# Substitutions in a minibinder against a YgjP-like metallopeptidase domain

The surface this binder covers combines an exposed strand edge, a neighbouring helix bearing aromatic side chains, and a stretch rich in serine, lysine and arginine. It belongs to a YgjP-like metallopeptidase domain-containing protein, of which the sequence below may be a single domain.

Target: MARVRIYDTEIEYSVSYRDIKYPRLEFKTGKLILVLPKNYGNEKKLIEKYRDWIYRKKLTIEEAKRIARKKKIENRDEKELKNFVKEIVNEYSKEMKAKVNRIYFRRLKSKWGSCSSKGNLSFNILLKYLPNELVKYVVYHEITHLKERRHNKKFWEIISKKFRDYEKKEKELLAYWFLIQEIERIE

Starting 65-residue minibinder: EVWEMEYGPRYLIHPKEITEEVVKNIFNSLKEDYGDEEAKDIVEEFLWERDEDVEKYEKLMEEWR

The two are predicted to dock like this:
């Protein structure tokens, strides 16, 4: 475990050396992880180069963790989640006149949901811990990708017509992400 | 170059020019941590944001799996 000072904060980080060509910087459970090629020589220069991004992400994560302290998780079973999501997908796809190909439920490690280029929707089984309004938001977000692939102005215009508070929803999703990652690791 | 994924804080550093070798190395790196399907979704988003030929790389990723 190492520490580095960036502006007014200290950042704890660890290094993971892998058989890869390109470095990654990740925040997992609020801790910075450098995923580096074997023989990478100067991790501190890497941190310095991207210090503004690291700092902003640390602040964002700290806000998310503060929000998470006041949140309660749901504990529906997987069948209940799957039935609820399928119902919402059916409702939203009709409303938006969007064609959904297949729906998958998976334990995703980086996201709450995804939309493939072929129109397949994948949803994280961990959504079972989220309140219904956030689950609905994730479903709407992924279906919107059938209309607009990029997170551009048009994408957010579609989102905001249904969820005017989408910025709050995004912050809440991040808060639940860290809360639930800690709960699953403990178990 | 740097790319931030949609959910969860991640930061991927890669060469500026996007070639098949670059995409393959990114895909393989992500597969190690996230598995084939999630890595494919992440790479597709990466390519969409850069106006790259997603269909070409979707076929290539099926071969690289």
């Amino acid at each position: 475990m190492a520490r580095v000072r960036i502006y007014d904060t200290e950042i704890e980080y660890s290094v993971s050396y892998r058989d890869i060509k390109y470095p990654r910087l990740e925040f997992k459970t609020g801790k910075l992880i450098l995923v580096l090629p074997k023989n990478y020589g100067n991790e501190k220069k890497l941190i310095e180069k991207y210090r503004d991004w690291i700092y902003r992400k640390k602040l964002t994560i700290e806000e998310a963790k503060r929000i998470a302290r006041k949140k309660k998780i749901e504990n529906r079973d997987e069948k209940e989640l799957k039935n609820f999501v399928k119902e919402i997908v059916n409702e939203y796809s009709k409303e938006m006149k969007a064609k959904v190909n297949r729906i998958y439920f998976r334990r995703l490690k980086s996201k709450w949901g995804s939309c493939s280029s072929k129109g397949n929707l994948s949803f994280n089984i961990l959504l079972k811990y989220l309140p219904n309004e956030l689950v609905k938001y994730v479903v709407y977000h992924e279906i919107t990708h059938l209309k607009e692939r990029r997170h551009n102005k048009k994408f957010w215009e579609i989102i905001s017509k249904k969820f005017r508070d989408y910025e709050k929803k995004e912050k809440e999703l991040l808060a639940y992400w860290f809360l639930i990652q800690e709960i699953e690791r403990i178990e | 170059e740097v790319w931030e994924m949609e959910y969860g804080p991640r930061y991927l550093i890669h060469p500026k020019e996007i070639t098949e070798e670059v995409v393959k190395n990114i895909f393989n790196s992500l597969k190690e941590d996230y598995g084939d399907e999630e890595a494919k979704d992440i790479v597709e988003e990466f390519l969409w944001e850069r106006d790259e030929d997603v269909e070409k790389y979707e076929k290539l990723m099926e071969e690289w799996r």

All structures and binding effects described here are computed rather than measured.

At the start, binder Pro9, Tyr11 and Ile13 form backbone hydrogen bonds with target Phe27, Leu25 and Pro23. The binder's first helix covers target Tyr22 and Arg24, while its second brings acidic side chains to the region from target Arg106 to Ser117. Each variant is made from, and compared with, the best design so far, called the template.

## R10M+L12K

Does R10M+L12K do anything to binding at all? Yes, it is predicted to weaken it.

Binder Arg10 and Leu12 originally rest against target Glu26 and Arg24. Their replacements take over the backbone bonds to target Phe27 and Leu25, and binder Lys12 displaces Tyr11 from target Tyr50 and Trp53. The strand appears to slip by one residue, which may explain the loss.

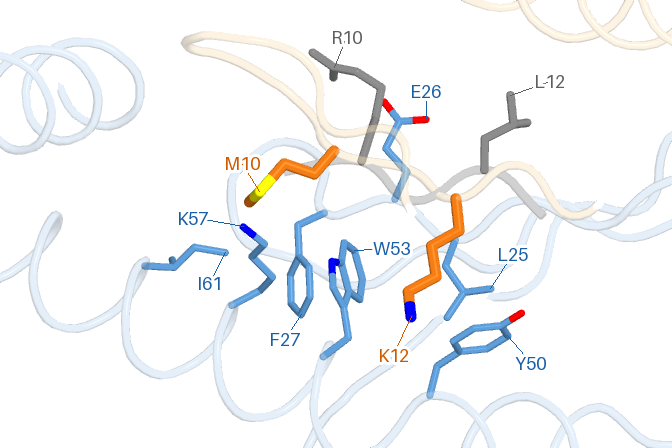
R10M+L12K near target Leu25, Phe27, Tyr50 and Trp53, with old side chains gray, new ones orange and target residues blue. Here and below, any dashes link polar atoms that lie close in one sampled model; the discussion ignores those that don't recur across predictions.

## R10K+H14Y

True or false: R10K+H14Y makes the design a weaker binder. False; predicted binding barely shifts, and the template stays.

Binder Lys10 preserves arginine's positive charge and its contact with target Glu26. At binder position 14, histidine and tyrosine alike only graze target Tyr22.

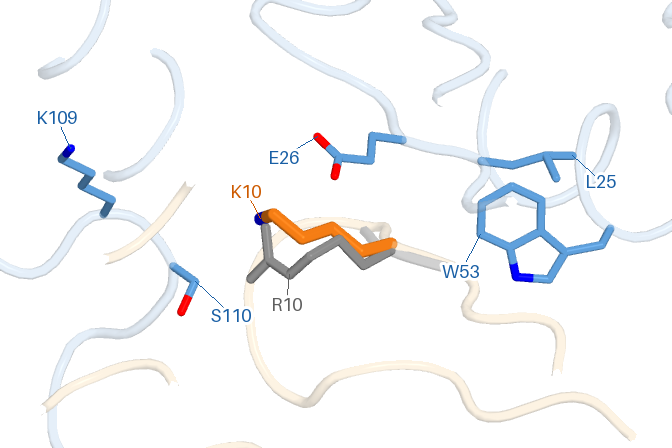
R10K beside target Leu25, Glu26 and Trp53.

## L12V+D41N

Will the target be bound less tightly after L12V+D41N? Yes, less tightly, according to the prediction.

Binder Val12 still meets target Arg24, but Asn41 trades aspartate's hydrogen bond to target Ser114 for one to Lys111. Binder Glu44 also loses its bond to the target's Ser117 backbone. A loosened second helix is plausible, though the smaller valine may contribute.

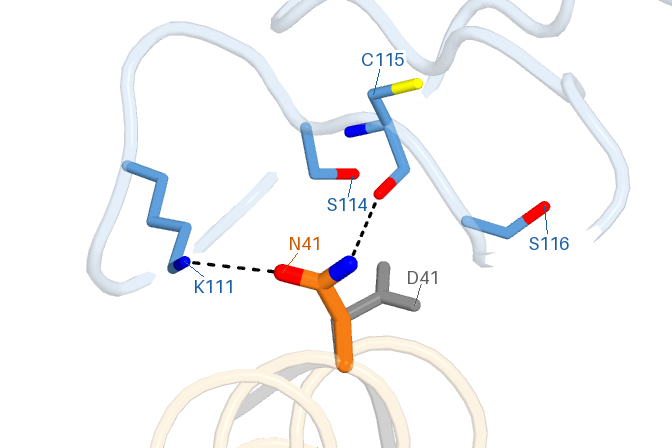
D41N near target Lys111, Ser114 and Ser116.

## P9F+E21A

Does P9F+E21A affect binding at all? Yes, it strengthens predicted binding, and both substitutions enter the template.

Binder Phe9 keeps proline's contacts with target Phe27 and Ile61 and also reaches Lys57 and Leu174. Binder Ala21 gives up a salt bridge to target Lys21. Fuller coverage of a largely hydrophobic patch is the likelier source of the gain, although neither substitution is tested alone.

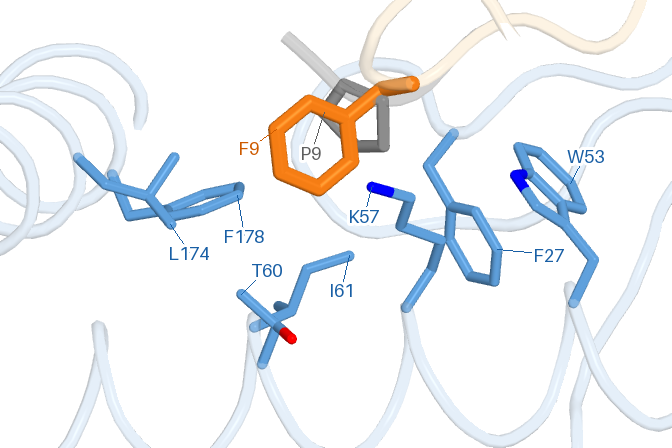
P9F among target Phe27, Lys57, Ile61 and Leu174.

## L30A+D33Q

True or false: L30A+D33Q weakens the binder. True, it is predicted to become far weaker.

Binder Leu30 lies against target Arg24, and binder Asp33 forms salt bridges with target Arg18, Arg24 and Lys28. Alanine makes no lasting contact, and neutral glutamine only brushes the surface. This basic cluster probably needs the negative charge, the nonpolar cover, or both.

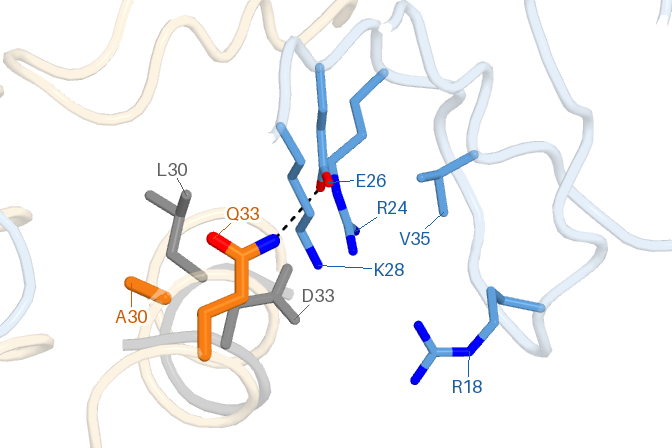
L30A+D33Q facing target Arg18, Arg24, Glu26 and Lys28.

## R10M+Y11L

Will the target be held less tightly after R10M+Y11L? No, the prediction is tighter binding, and this variant becomes the template.

Binder Met10 touches target Arg24 as well as Glu26, perhaps benefiting from having no positive charge beside that arginine. Binder Leu11 retains tyrosine's backbone bond to target Leu25 and its packing against Tyr50 and Trp53, so a ring seems unnecessary here. Unlike in R10M+L12K, the strand stays in register.

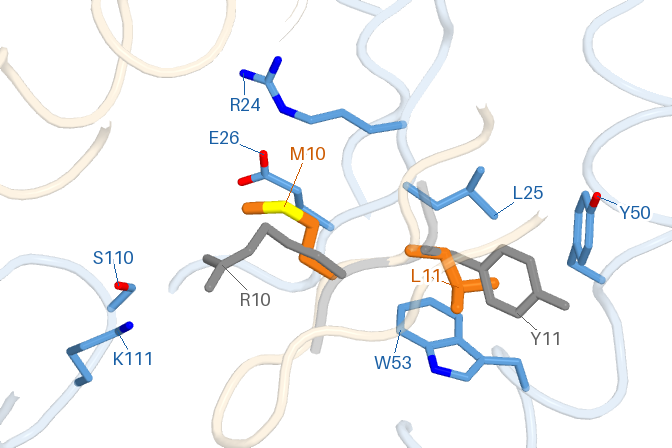
R10M+Y11L alongside target Arg24, Glu26, Tyr50 and Trp53.

## N25E+E32N+E37K+E45Q

Does N25E+E32N+E37K+E45Q do anything to binding? Not really; it is computed to be neutral and is not kept.

Binder Glu25 preserves asparagine's contacts with target Lys21 and Tyr22 and adds Ile20. The other substitutions remove salt bridges to target Arg18, Arg106 and Lys111, and binder Lys37 even puts a like charge beside target Arg106. These bridges may contribute little, or new packing may offset their loss.

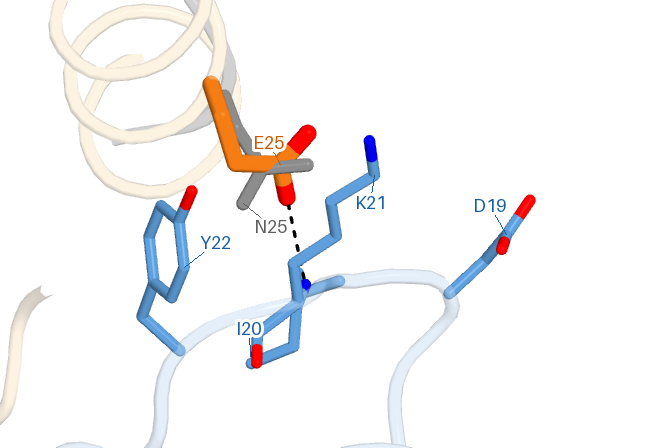
N25E beside target Ile20, Lys21 and Tyr22.

## F9G+M10R

True or false: F9G+M10R makes a weaker binder. True, modelled binding weakens.

Binder Gly9 keeps the backbone bond to target Phe27 but has no side chain to cover the patch around Ile61 and Leu174. Binder Arg10 loses methionine's contact with target Arg24. Backbone pairing apparently cannot make up for the missing packing.

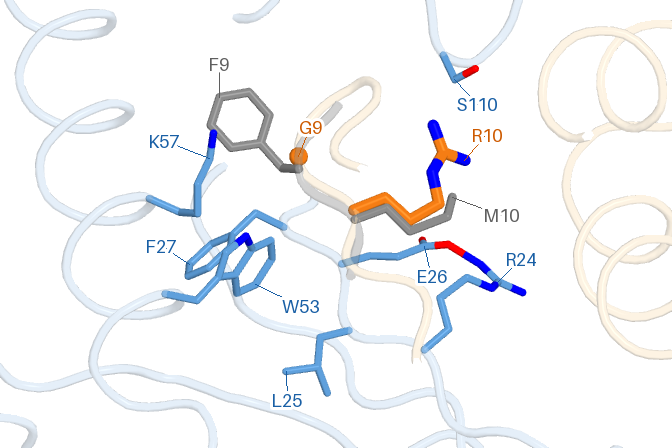
F9G+M10R near target Arg24, Glu26, Phe27 and Lys57.

## M10N+Y34N

Will the target be bound less tightly after M10N+Y34N? Yes, looser binding is predicted.

Binder Tyr34 hydrogen-bonds to target Glu26 and lies against Lys28, Lys109 and Ser110, whereas the shorter asparagine scarcely reaches the last two. Binder Asn10 also loses contact with target Arg24. Either loss could be responsible.

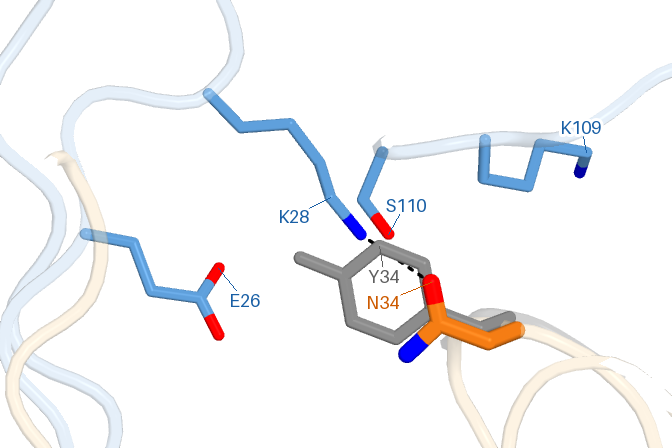
Y34N near target Glu26, Lys28, Lys109 and Ser110.

## M10Y+D41K

Does M10Y+D41K change binding at all? Yes, it greatly weakens predicted binding.

Binder Tyr10 meets the same target residues as methionine. Binder Lys41, however, abandons target Ser114 and sits beside positively charged Arg106, while binder Glu44 loses its hydrogen bonds to target Ser117. The resemblance to L12V+D41N points toward position 41, with repulsion as a possible extra cost.

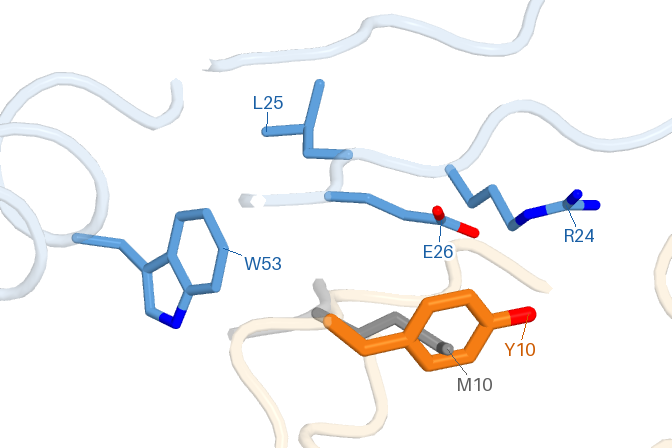
M10Y beside target Arg24, Leu25 and Glu26.

## E37Y+E49F

True or false: E37Y+E49F weakens the binder. False; computed binding hardly moves, so the template is unchanged.

Binder Tyr37 exchanges a salt bridge with target Arg106 for wider packing and hydrogen bonds to target Ser114 and Ser122. Binder position 49 goes from a marginal contact with target Arg150 to none that persists. Extra contacts need not improve the prediction.

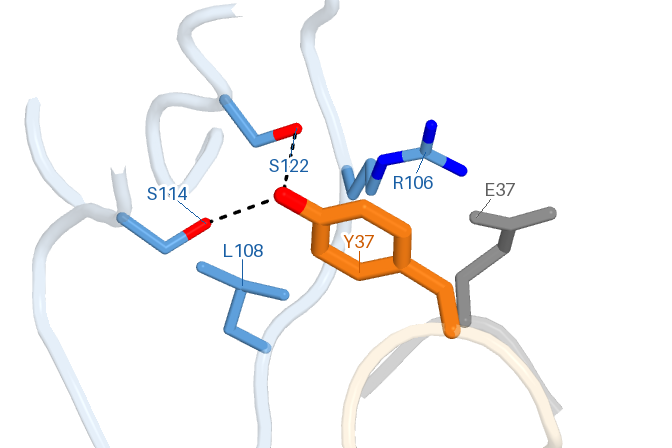
E37Y among target Arg106, Leu108, Ser114 and Ser122.

## E6N+G8Y+N25V+Y34N

Will the target be held less tightly after E6N+G8Y+N25V+Y34N? Yes, far less tightly in the prediction.

Binder Asn6 loses glutamate's hydrogen bond to target His151, and binder Val25 cannot maintain the bond to the target's Lys21 backbone. Binder Asn34 again lets go of target Glu26. Binder Tyr8 gains contact with target Ser110, but the combined losses seem to outweigh it.

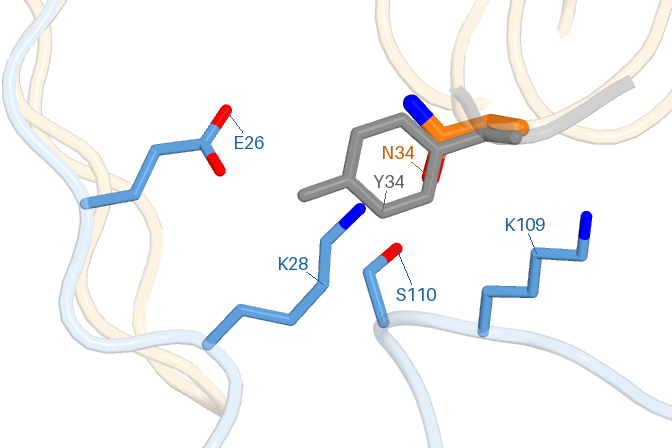
Y34N with target Glu26, Lys28, Lys109 and Ser110.

## F9Y+E58A

Does F9Y+E58A do anything to binding? Not really; it is predicted to be neutral and is not carried forward.

Binder Tyr9 still reaches target Ile61 and Leu174 and keeps the backbone bond to Phe27, suggesting that either ring serves. Binder Ala58 drops a salt bridge to target Lys118 without evident net cost.

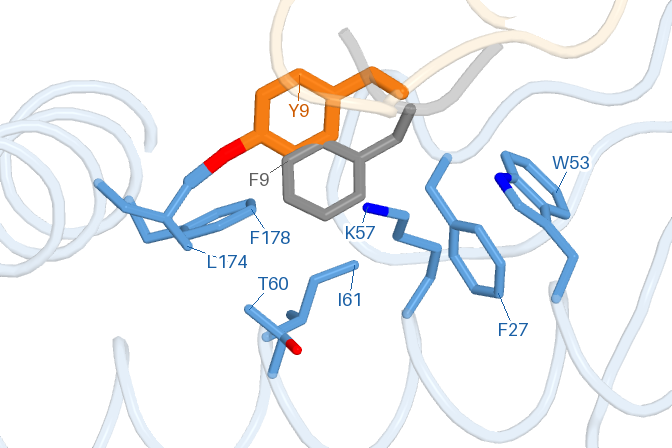
F9Y among target Phe27, Ile61 and Leu174.

## Y7N+A21D+K31R+E49S

True or false: Y7N+A21D+K31R+E49S makes a weaker binder. False, it is predicted to be stronger, and all four substitutions join the template.

Binder Asn7 swaps tyrosine's contact with target Glu170 for a hydrogen bond to the target's Ser110 backbone. Binder Asp21 restores a salt bridge to target Lys21. Binder positions 31 and 49 make little or no contact before or after, so the new polar links are the likelier contributors, though neither is isolated.

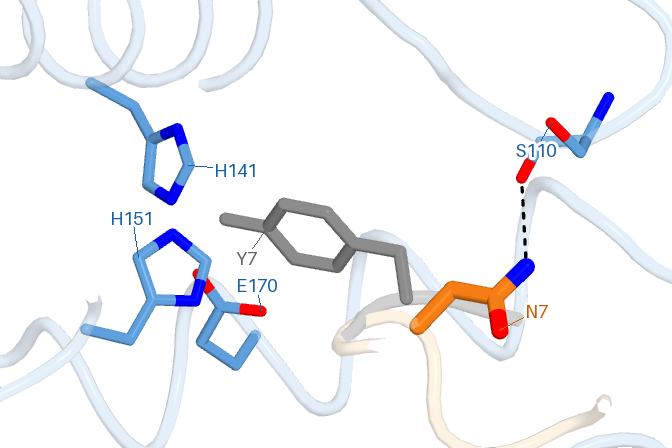
Y7N near target Ser110, His141, His151 and Glu170.

## N7Y+F9G

Will the target be bound less tightly after N7Y+F9G? Yes, binding is expected to loosen.

Binder Tyr7 returns to target Glu170, giving up the bond to Ser110, and binder Gly9 again vacates the hydrophobic patch. Both Gly9 variants fare worse, which supports a role for the ring, although each also reverses another retained substitution.

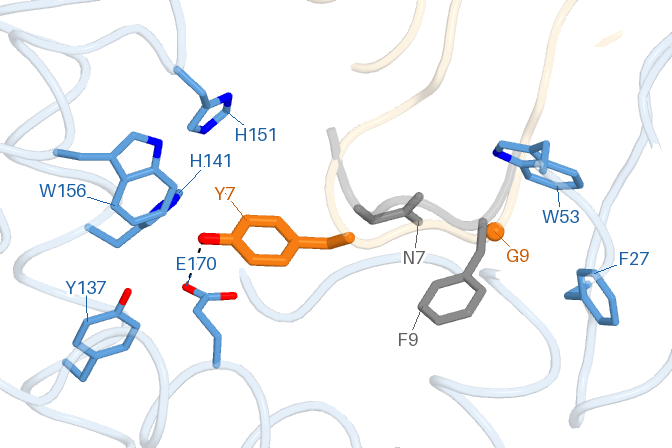
N7Y+F9G near target Phe27, Trp53, His151 and Glu170.

## P15R+E38L

Does P15R+E38L affect binding at all? Yes, predicted binding falls sharply.

Binder Arg15 rests against target Tyr22, as proline does. Binder Leu38 stays beside target Lys109 and Ser110 but cannot reproduce glutamate's hydrogen bonds to their backbone and the serine hydroxyl. Leaving that loop without a polar partner probably hurts, though losing proline's rigidity may matter too.

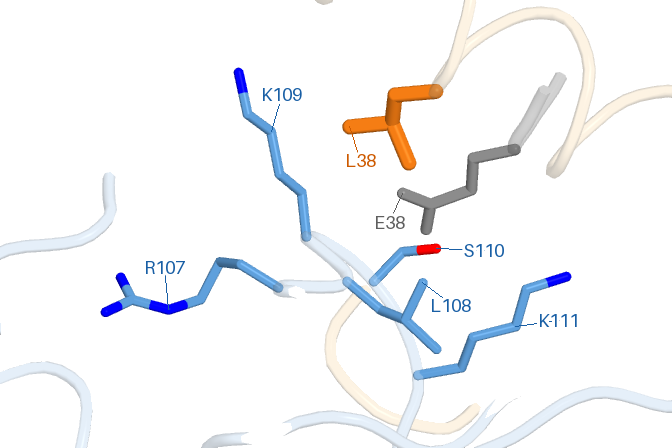
E38L against target Leu108, Lys109 and Ser110.

## M5I+Y34R

True or false: M5I+Y34R weakens the binder. True, it is modelled as weaker.

Binder Arg34 forms a salt bridge with target Glu26 and a hydrogen bond to Ser110, but sacrifices tyrosine's packing and brings positive charge near target Arg24. Binder Ile5 retains little of methionine's contact with target Lys111. The new bridge seems insufficient compensation.

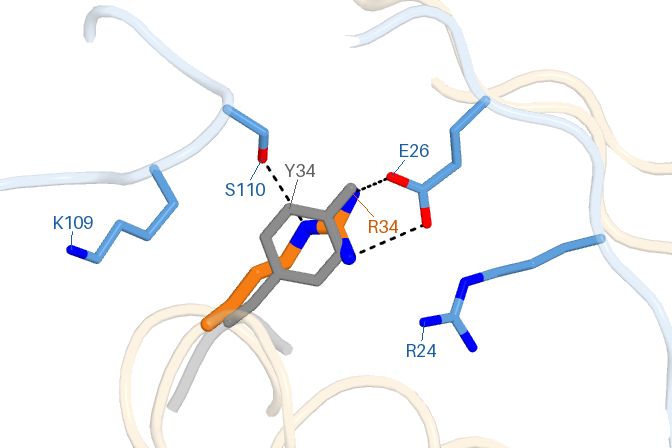
Y34R near target Arg24, Glu26, Lys109 and Ser110.

## Y7N+P9F+R10M+Y11L+E21D+K31R+E49S

The best design overall is the template produced by Y7N+A21D+K31R+E49S, which also carries P9F, R10M and Y11L. It is predicted to bind far better than the start, with a confidently modelled interface.

Final design: EVWEMENGFMLLIHPKEITEDVVKNIFNSLREDYGDEEAKDIVEEFLWSRDEDVEKYEKLMEEWR

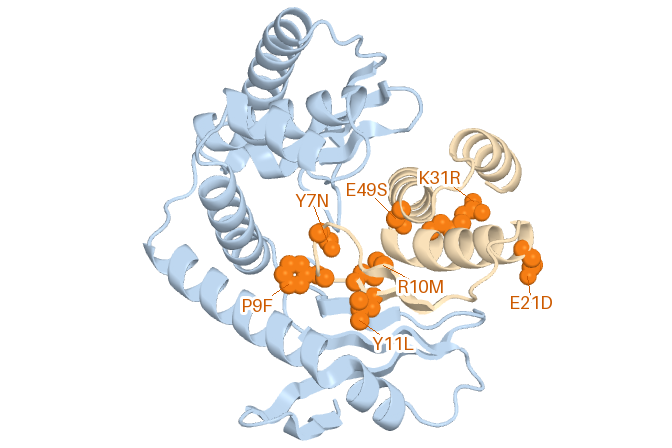
The final complex, with the target pale blue, the binder pale orange and side chains that differ from the start as orange spheres.

## What this target wants from a binder

The predictions favor a binder strand paired in register with target Pro23, Leu25 and Phe27. Because substitutions come in groups, individual preferences are inferences: an aromatic ring at binder position 9, methionine at 10, and leucines at 11 and 12. Asparagine at 7 and aspartate at 21 add plausible polar links.

In the binder's helices, they favor Leu30 and acidic Asp33 against target Arg24, with Tyr34 spanning target Glu26 and the Lys109 loop. Binder Glu38 and Asp41 supply carboxylates to target Ser110 and Ser114. Salt bridges from binder positions 32, 37, 45 and 58 appear more dispensable.

The predictions argue against glycine at binder position 9, lysine at 12, asparagine or arginine at 34, and removing or reversing the negative charges at 33, 38 and 41.